# Designing a minibinder against FlgN

The target is FlgN, a bacterial flagellar protein.

Target sequence: MKSVRGEFVRKLGCLRLELQHLEESLRTNNLSGIEDQSRSIQDLLLDLVKQQRKLTRAEQLSLRPRFASLREDALHSLEVARRILDDSLEAMLVLVKSVQETSGYGRDAQGTSIMVDRKA

The site is a long, largely helical surface on which leucine-rich patches alternate with polar and charged residues. The 69-residue binder has two helices, and the first lies along this surface.

Starting binder: MPSPDDDFDREWDELRRDIDRVFRVADLYAKVNTWKGVARAAAELNGGDDPAEALLRFFEILRRLRREL

In silico complex, binder last:
Amino acid sequence: MKSVRGEFVRKLGCLRLELQHLEESLRTNNLSGIEDQSRSIQDLLLDLVKQQRKLTRAEQLSLRPRFASLREDALHSLEVARRILDDSLEAMLVLVKSVQETSGYGRDAQGTSIMVDRKA
Amino acid sequence: MPSPDDDFDREWDELRRDIDRVFRVADLYAKVNTWKGVARAAAELNGGDDPAEALLRFFEILRRLRREL
Repeated sequence: MKSVRGEFVRKLGCLRLELQHLEESLRTNNLSGIEDQSRSIQDLLLDLVKQQRKLTRAEQLSLRPRFASLREDALHSLEVARRILDDSLEAMLVLVKSVQETSGYGRDAQGTSIMVDRKA
Repeated sequence: MPSPDDDFDREWDELRRDIDRVFRVADLYAKVNTWKGVARAAAELNGGDDPAEALLRFFEILRRLRREL
């Protein structure tokens, strides 16, 4: 039989691993991985909330350094996730602007404005 | 001196909030990378033209670009 604190610590370790996997999925554009890991993280958090209520106050105090460490990892993951999201949005806006310029040119292929093919 | 119980509860809430934000941002990225970002970008491309028309045109262009990659 495992102690409540021991089980809680193990699940915190699982949570950190899932955060690492989520970062990798973001970096590799693995959309199914993002979905799976986000769901796993949410399930782990819900379970940890339930187990946290079973901890004594002495056990809770002993876990504070682990919270600080995991929070540092979470904040790093958040910065990574935001950067990747922002880069994706910027890349899409660049593509959209390029399409807008080409569409104005391409739509005139029916004889409306062929002289804009120089795209100046 | 702050109570250790208050510090634990606060630190636990902060940790949960930050982790919750990580997967919310990741989920938004996935949605942006699939179709919501495409729809928003297409609407901006046409400057107020029919959003459905802009979305389809943008999506077709992305499909052509993907075939070449």

All structures and binding effects here are computed, and none has been tested experimentally. Each mutant is built on the running best and compared with it. Substituted residues belong to the binder, and the partners they contact belong to the target.

## 1. Pro4His + Asp5Trp + Val25Leu + Glu44Met

Asp5 forms a salt bridge with target Arg57, and Val25 rests on Ala81, Arg82 and Leu85. Pro4 and Glu44 have no stable partners. Engineered into the starting design, these substitutions are predicted to preserve binding, and they are not kept. His4 and Trp5 reach target Leu61, while Leu25 exchanges Leu85 for Leu78. The new packing may simply offset what is lost.

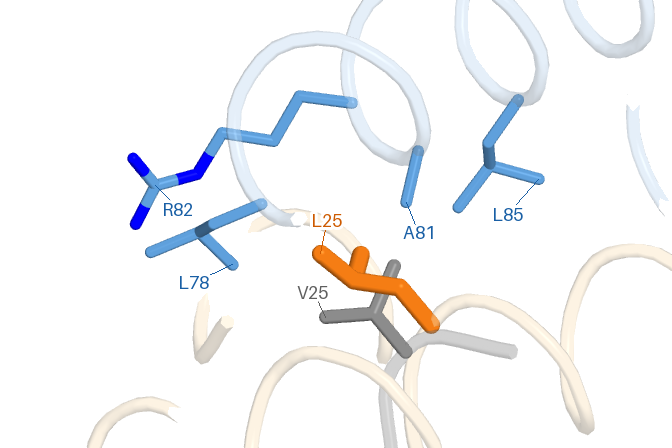
Val25Leu beside target Leu78, Ala81, Arg82 and Leu85, with the old side chain gray, the new one orange and target residues blue. In every panel, a dashed line is a polar contact in that particular model; the discussion ignores those that don't recur across predictions.

## 2. Glu11Met + Asp18Met + Leu28Phe + Glu44Lys

Glu11 and Asp18 pair with target Arg64 and Arg71, Leu28 touches Leu85, and Glu44 has no partner. The computed call is that binding is down, so the starting design stays. Both methionines find nonpolar contacts, but the two salt bridges disappear, and binder Trp12 loses target Phe8 and Gln52. The cost cannot be assigned to one substitution.

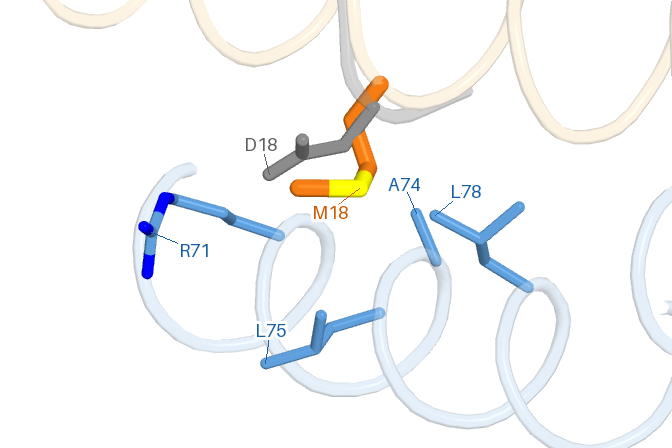
Asp18Met with target Arg71, Ala74, Leu75 and Leu78.

## 3. Phe23Val + Phe59Tyr

Phe23 lies against target Ser38, Ile41 and Gln42, while Phe59, on the second helix, has no lasting contact. The sequence containing both substitutions is predicted to bind more tightly and becomes the running best. Val23 keeps Ser38 and Ile41, and Tyr59 meets Leu89, Met92 and Leu93. A smaller residue at 23 may let the helices settle closer, or the ring at 59 may bury more hydrophobic surface.

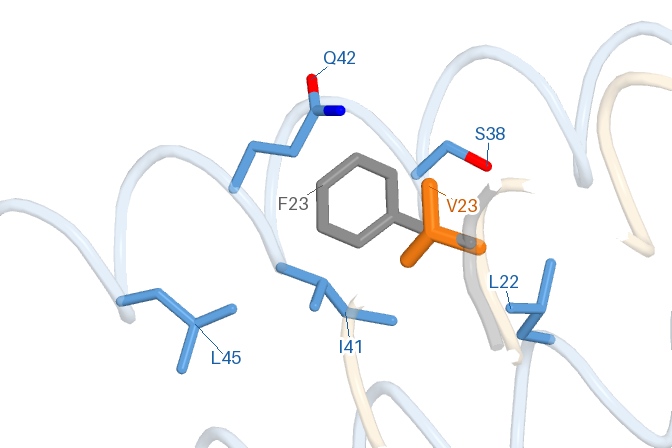
Phe23Val with target Ser38, Ile41 and Gln42.

## 4. Gly48Pro + Ala52Leu

Gly48, in a loop, grazes target Val99 and Ser103, and Ala52 contacts Val99 and Gln100. The predicted affinity class is unaltered, and neither substitution is kept. Pro48 sits against Ser103, but Leu52 retains only Gln100, so the added bulk apparently buys little.

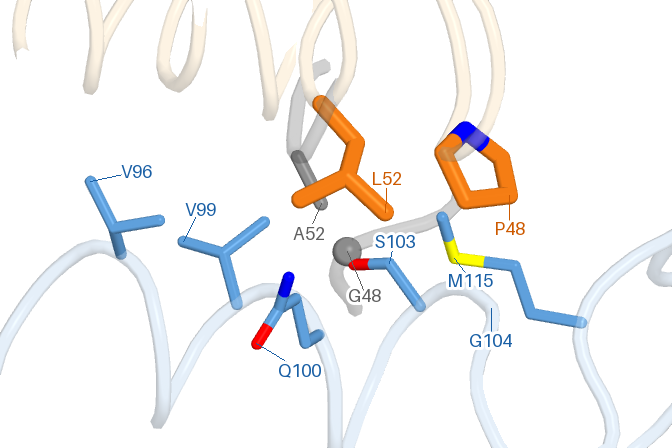
Gly48Pro and Ala52Leu near target Val99, Gln100 and Ser103.

## 5. Val22Leu + Asn33Met

Val22 touches target Leu19, Ser77 and Leu78. Asn33 hydrogen-bonds to Asn29 and contacts Leu31. Modeled affinity is unchanged, and the running best stands. Leu22 trades target Leu19 for target Leu22, and Met33 keeps Leu31 without the hydrogen bond, which therefore seems dispensable in this combination.

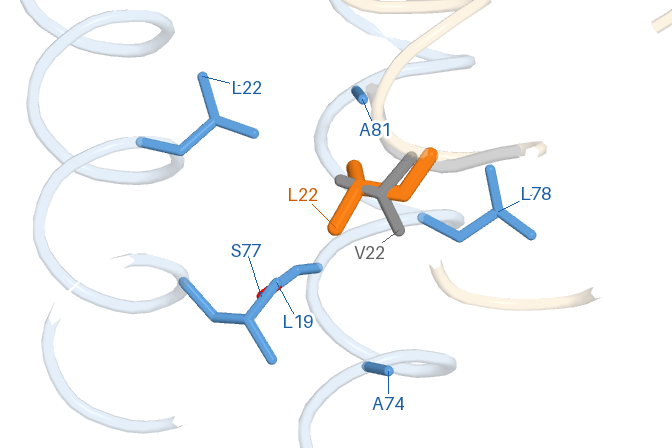
Val22Leu among target Leu19, Leu22, Ser77 and Leu78.

## 6. Arg16Ile + Asp27Ala

Arg16 leans on target Val49, and Asp27 hydrogen-bonds to Ser38. According to the prediction, this pair makes the binder no better or worse at holding the target, and it is set aside. Ile16 only brushes Leu45 and Val49, and Ala27 has no partner, suggesting that neither original contact carries much weight.

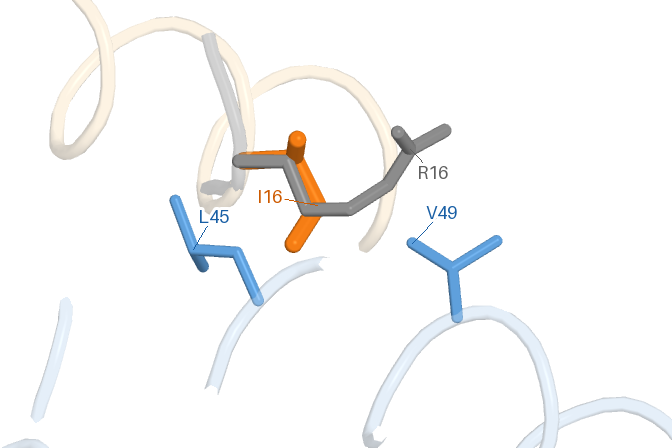
Arg16Ile with target Leu45 and Val49.

## 7. Glu11Asn + Arg16Lys + Asp18Ser + Asp50Asn

Glu11 and Asp18 hold their salt bridges to target Arg64 and Arg71, Arg16 contacts Val49, and Asp50 skims Ser103. Introduced into the running best, the substitutions are expected to preserve binding and are not adopted. The new residues at 11, 16 and 18 make only faint contact, while Asn50 hydrogen-bonds to the backbone of target Val99. That bond may compensate, but losing both bridges is evidently survivable and may not fully explain mutant 2.

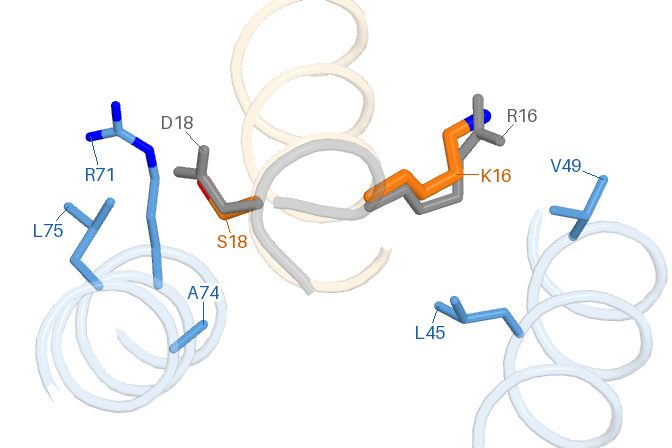
Arg16Lys and Asp18Ser with target Val49, Arg71, Ala74 and Leu75.

## 8. Glu11Val + Leu15Met + Asp50Asn + Leu62Ile

Glu11 pairs with target Arg64, and Leu15 nestles against Phe67, Leu70 and Arg71. Asp50 grazes Ser103, and Leu62 touches Met92. Predicted binding is flat, so nothing carries forward. Val11 reaches Phe67, Ile62 shifts to Leu89, and Asn50 stays marginal. Met15 keeps all three partners, probably because it is similarly hydrophobic.

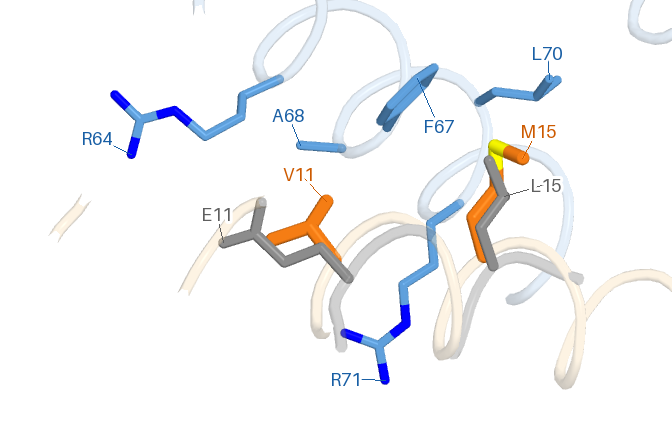
Glu11Val and Leu15Met with target Arg64, Phe67, Leu70 and Arg71.

## 9. Phe8Lys + Asp18Asn + Asp27Phe + Tyr59Ile

Binder Phe8 contacts target Gln52, Gln60 and Phe67. Asp18 pairs with Arg71, Asp27 bonds to Ser38, and Tyr59 covers Leu89, Met92 and Leu93. This sequence is predicted to bind far more loosely and is dropped. Lys8 loses Gln52 and Phe67 and brings a positive charge near Arg57, making it a likely culprit. However, Asn18 also gives up a salt bridge, Phe27 a hydrogen bond, and Ile59 the contact with Leu89.

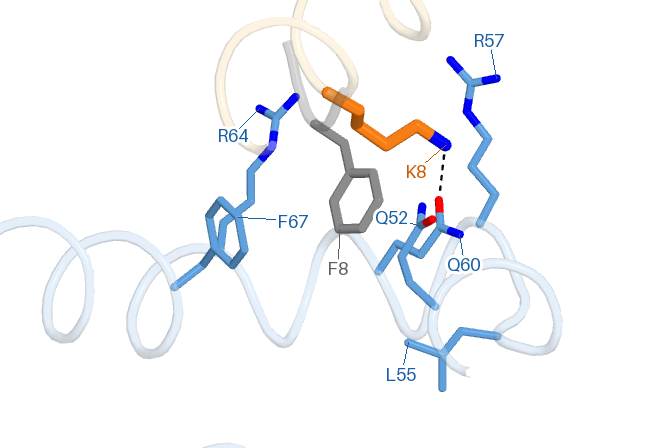
Phe8Lys with target Gln52, Arg57, Gln60 and Phe67.

## 10. Asp7Asn + Glu11Val + Val32Ala + Leu69Arg

Asp7 and Glu11 both pair with target Arg64. Val32 sits among Leu85, Ser88, Leu89 and Met92, and the backbone of Leu69 bonds to Arg82. The predicted affinity class is severely compromised, and the running best stands. Both bridges and the backbone bond vanish, and Ala32 scarcely reaches Ser88 and Met92. Since Glu11Val is tolerated in mutant 8, an underfilled hydrophobic patch at 32 is a plausible cause, though not an isolated one.

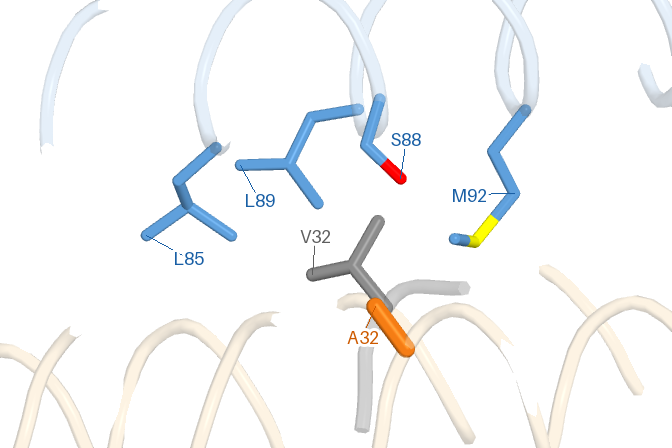
Val32Ala with target Leu85, Ser88, Leu89 and Met92.

## 11. Tyr59Phe + Arg66Tyr

Tyr59 covers target Leu89, Met92 and Leu93. Arg66 pairs with Asp86 and lies against Leu85, Leu89 and the like-charged Arg82. Computed affinity is unchanged, and the pair is not kept. Phe59 retains only Leu93, while Tyr66 keeps both leucines and sheds attraction and repulsion together. Unless Tyr66 masks a loss, this reversion suggests that Val23 contributes to the gain in mutant 3.

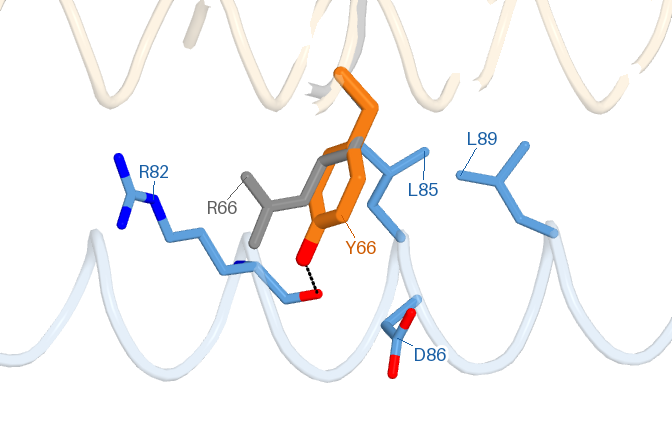
Arg66Tyr with target Arg82, Leu85, Asp86 and Leu89.

## 12. Asp5Asn + Val22Leu + Asn33Met + Gly47Asp

Asp5 pairs with target Arg57, and Gly47 makes a backbone hydrogen bond with Ser103. Val22 and Asn33 begin as in mutant 5. The prediction has the binder holding the target about equally well, and the mutant is set aside. Leu22 and Met33 repeat their earlier contacts, while Asn5 and Asp47 lose their partners, so these two loop interactions appear minor.

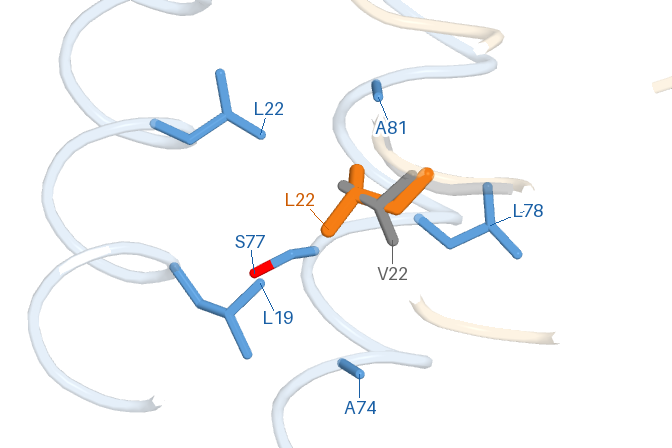
Val22Leu with target Leu19, Leu22, Ser77 and Leu78.

## 13. Asp7Pro + Glu14Arg + Leu56Ile + Arg57Glu

Asp7 and Glu14 form salt bridges with target Arg64 and Arg71. Leu56 touches Val96, and binder Arg57 has no partner. Engineered into the running best, these substitutions are predicted to tighten binding, and all four carry forward. Ile56 reaches Gln100 and Tyr105, binder Leu55 and Tyr59 pick up Val96, and binder Trp12 gains a hydrogen bond to Gln52. Better seating of the second helix may be responsible. Charge pairing does not explain the gain, since Pro7 loses its bridge, Arg14 faces another arginine, and Glu57 has no stable contact.

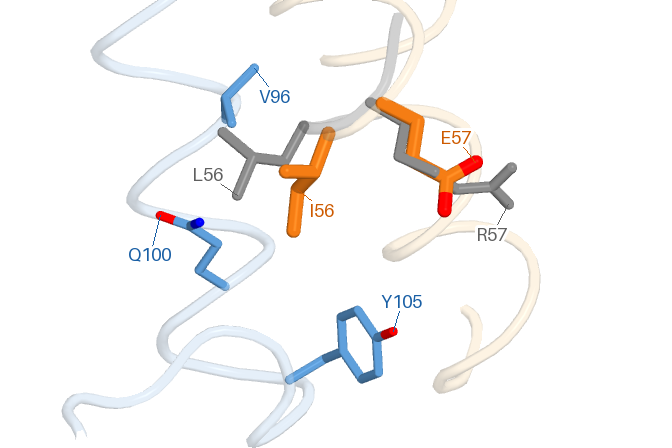
Leu56Ile and Arg57Glu with target Val96, Gln100 and Tyr105.

## 14. Asp6Leu + Leu15Asn + Val23Thr + Arg40His

Asp6 pairs with target Arg57, and Leu15 contacts Phe67, Leu70 and Arg71. Val23 meets Ser38, Ile41 and Gln42, and Arg40 grazes Leu95. The computed call is that binding is down, and the mutant is dropped. Leu6 loses the bridge, and His40 rests on Leu95. Asn15 hydrogen-bonds to the target backbone and Thr23 to Gln42, but these bonds may not repay the cost of burying polar groups against hydrophobic residues.

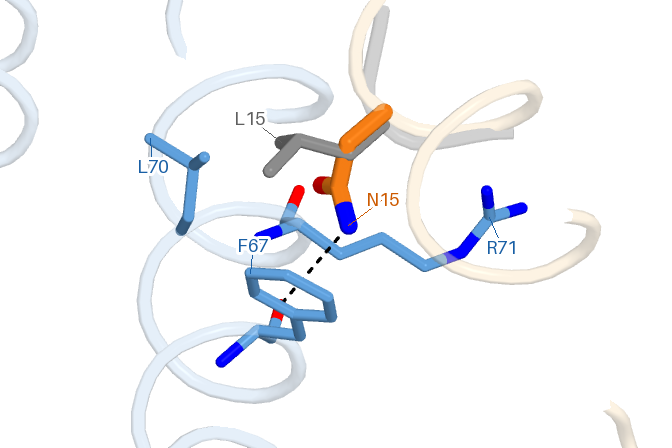
Leu15Asn with target Phe67, Leu70 and Arg71.

## 15. Glu11Ser + Leu69Tyr

Glu11 pairs with target Arg64, and Leu69 bonds through its backbone to Arg82. The sequence with both substitutions is expected to bind more loosely and is not kept. Ser11 loses the bridge, while Tyr69 keeps the backbone bond. Mutants 7 and 8 tolerate losing this bridge, but it may matter more now that binder Asp7 is gone. A cost from Tyr69 is also possible.

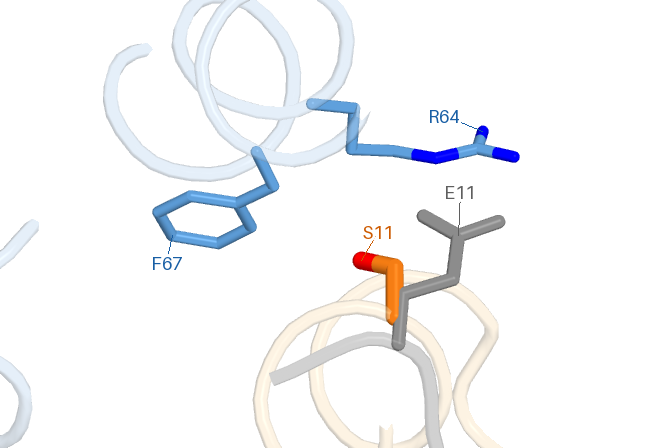
Glu11Ser with target Arg64 and Phe67.

## 16. Val22Leu + Glu53Arg

Val22 touches target Leu19, Ser77 and Leu78, and Glu53 rests on Tyr105. The predicted affinity class is unaltered, so the running best stays. Leu22 again swaps target Leu19 for target Leu22, and Arg53 loses Tyr105. Position 22 seems to accept either aliphatic residue.

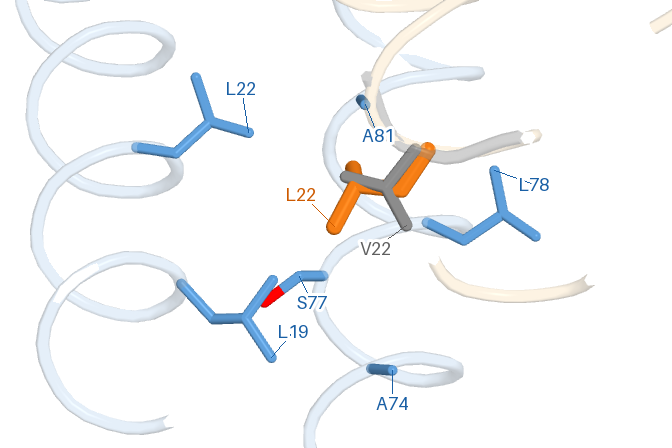
Val22Leu beside target Leu19, Leu22, Ser77 and Leu78.

## 17. Gly48Pro + Ala52Leu

In the present running best, Gly48 grazes target Ser103, and Ala52 lightly touches Val99 and Ser103. Modeled affinity is reduced, and the pair is discarded. Leu52 gains a firmer contact with Val99, but Pro48 has no partner, binder Glu53 loses Tyr105, and binder Leu55 loses Val99. The same pair is neutral in mutant 4, so the reseated second helix may now have less room for it.

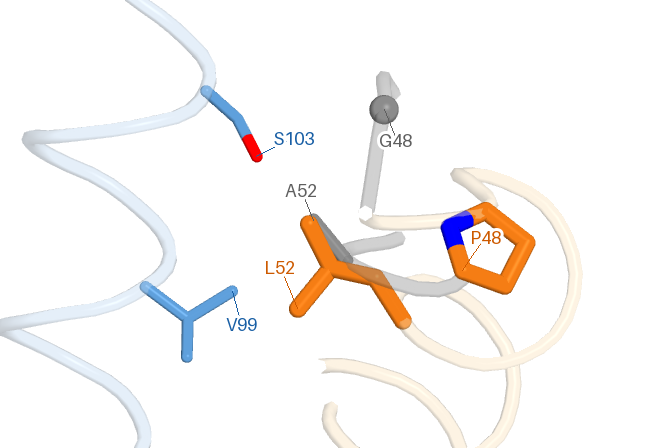
Gly48Pro and Ala52Leu with target Val99 and Ser103.

## The final design

The overall best is mutant 13, which carries Asp7Pro + Glu14Arg + Phe23Val + Leu56Ile + Arg57Glu + Phe59Tyr. It is predicted to bind far better than the start, with a confidently modeled interface.

Final binder: MPSPDDPFDREWDRLRRDIDRVVRVADLYAKVNTWKGVARAAAELNGGDDPAEALIEFYEILRRLRREL

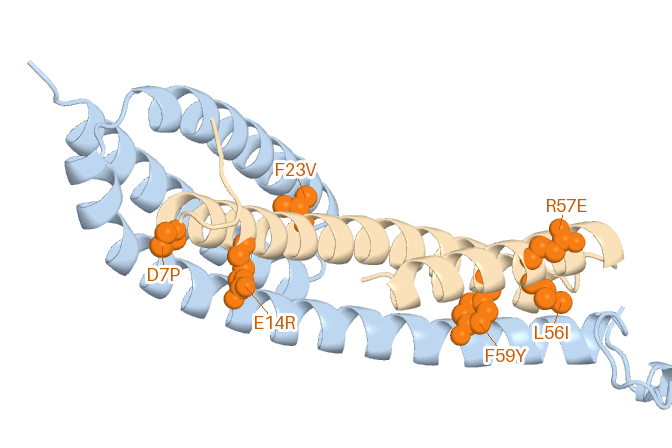
The final complex, with the target pale blue, the binder pale orange and side chains that differ from the start as orange spheres.

## What the target wants

The predictions favor a long hydrophobic stripe on the binder's first helix. It runs from aromatic Phe8 and Trp12, beside target Phe67, through leucine or methionine at 15, isoleucine at 19 and valine or leucine at 22, to Tyr29 and Val32, beside target Leu85. Position 23 appears to suit compact valine. On the second helix, they favor an aromatic ring at 59 near target Leu93 and isoleucine at 56 toward Gln100 and Tyr105. Most substitutions are made in groups, so these assignments are inferences, and binder Trp12, Ile19 and Tyr29 are supported by their contacts alone.

Several peripheral salt bridges appear expendable, although the final design favors keeping binder Glu11 opposite target Arg64. The predictions argue against a positive charge at binder position 8, polar residues at 15 and 23, a smaller side chain at 32, replacing Leu69, and combining proline at 48 with leucine at 52.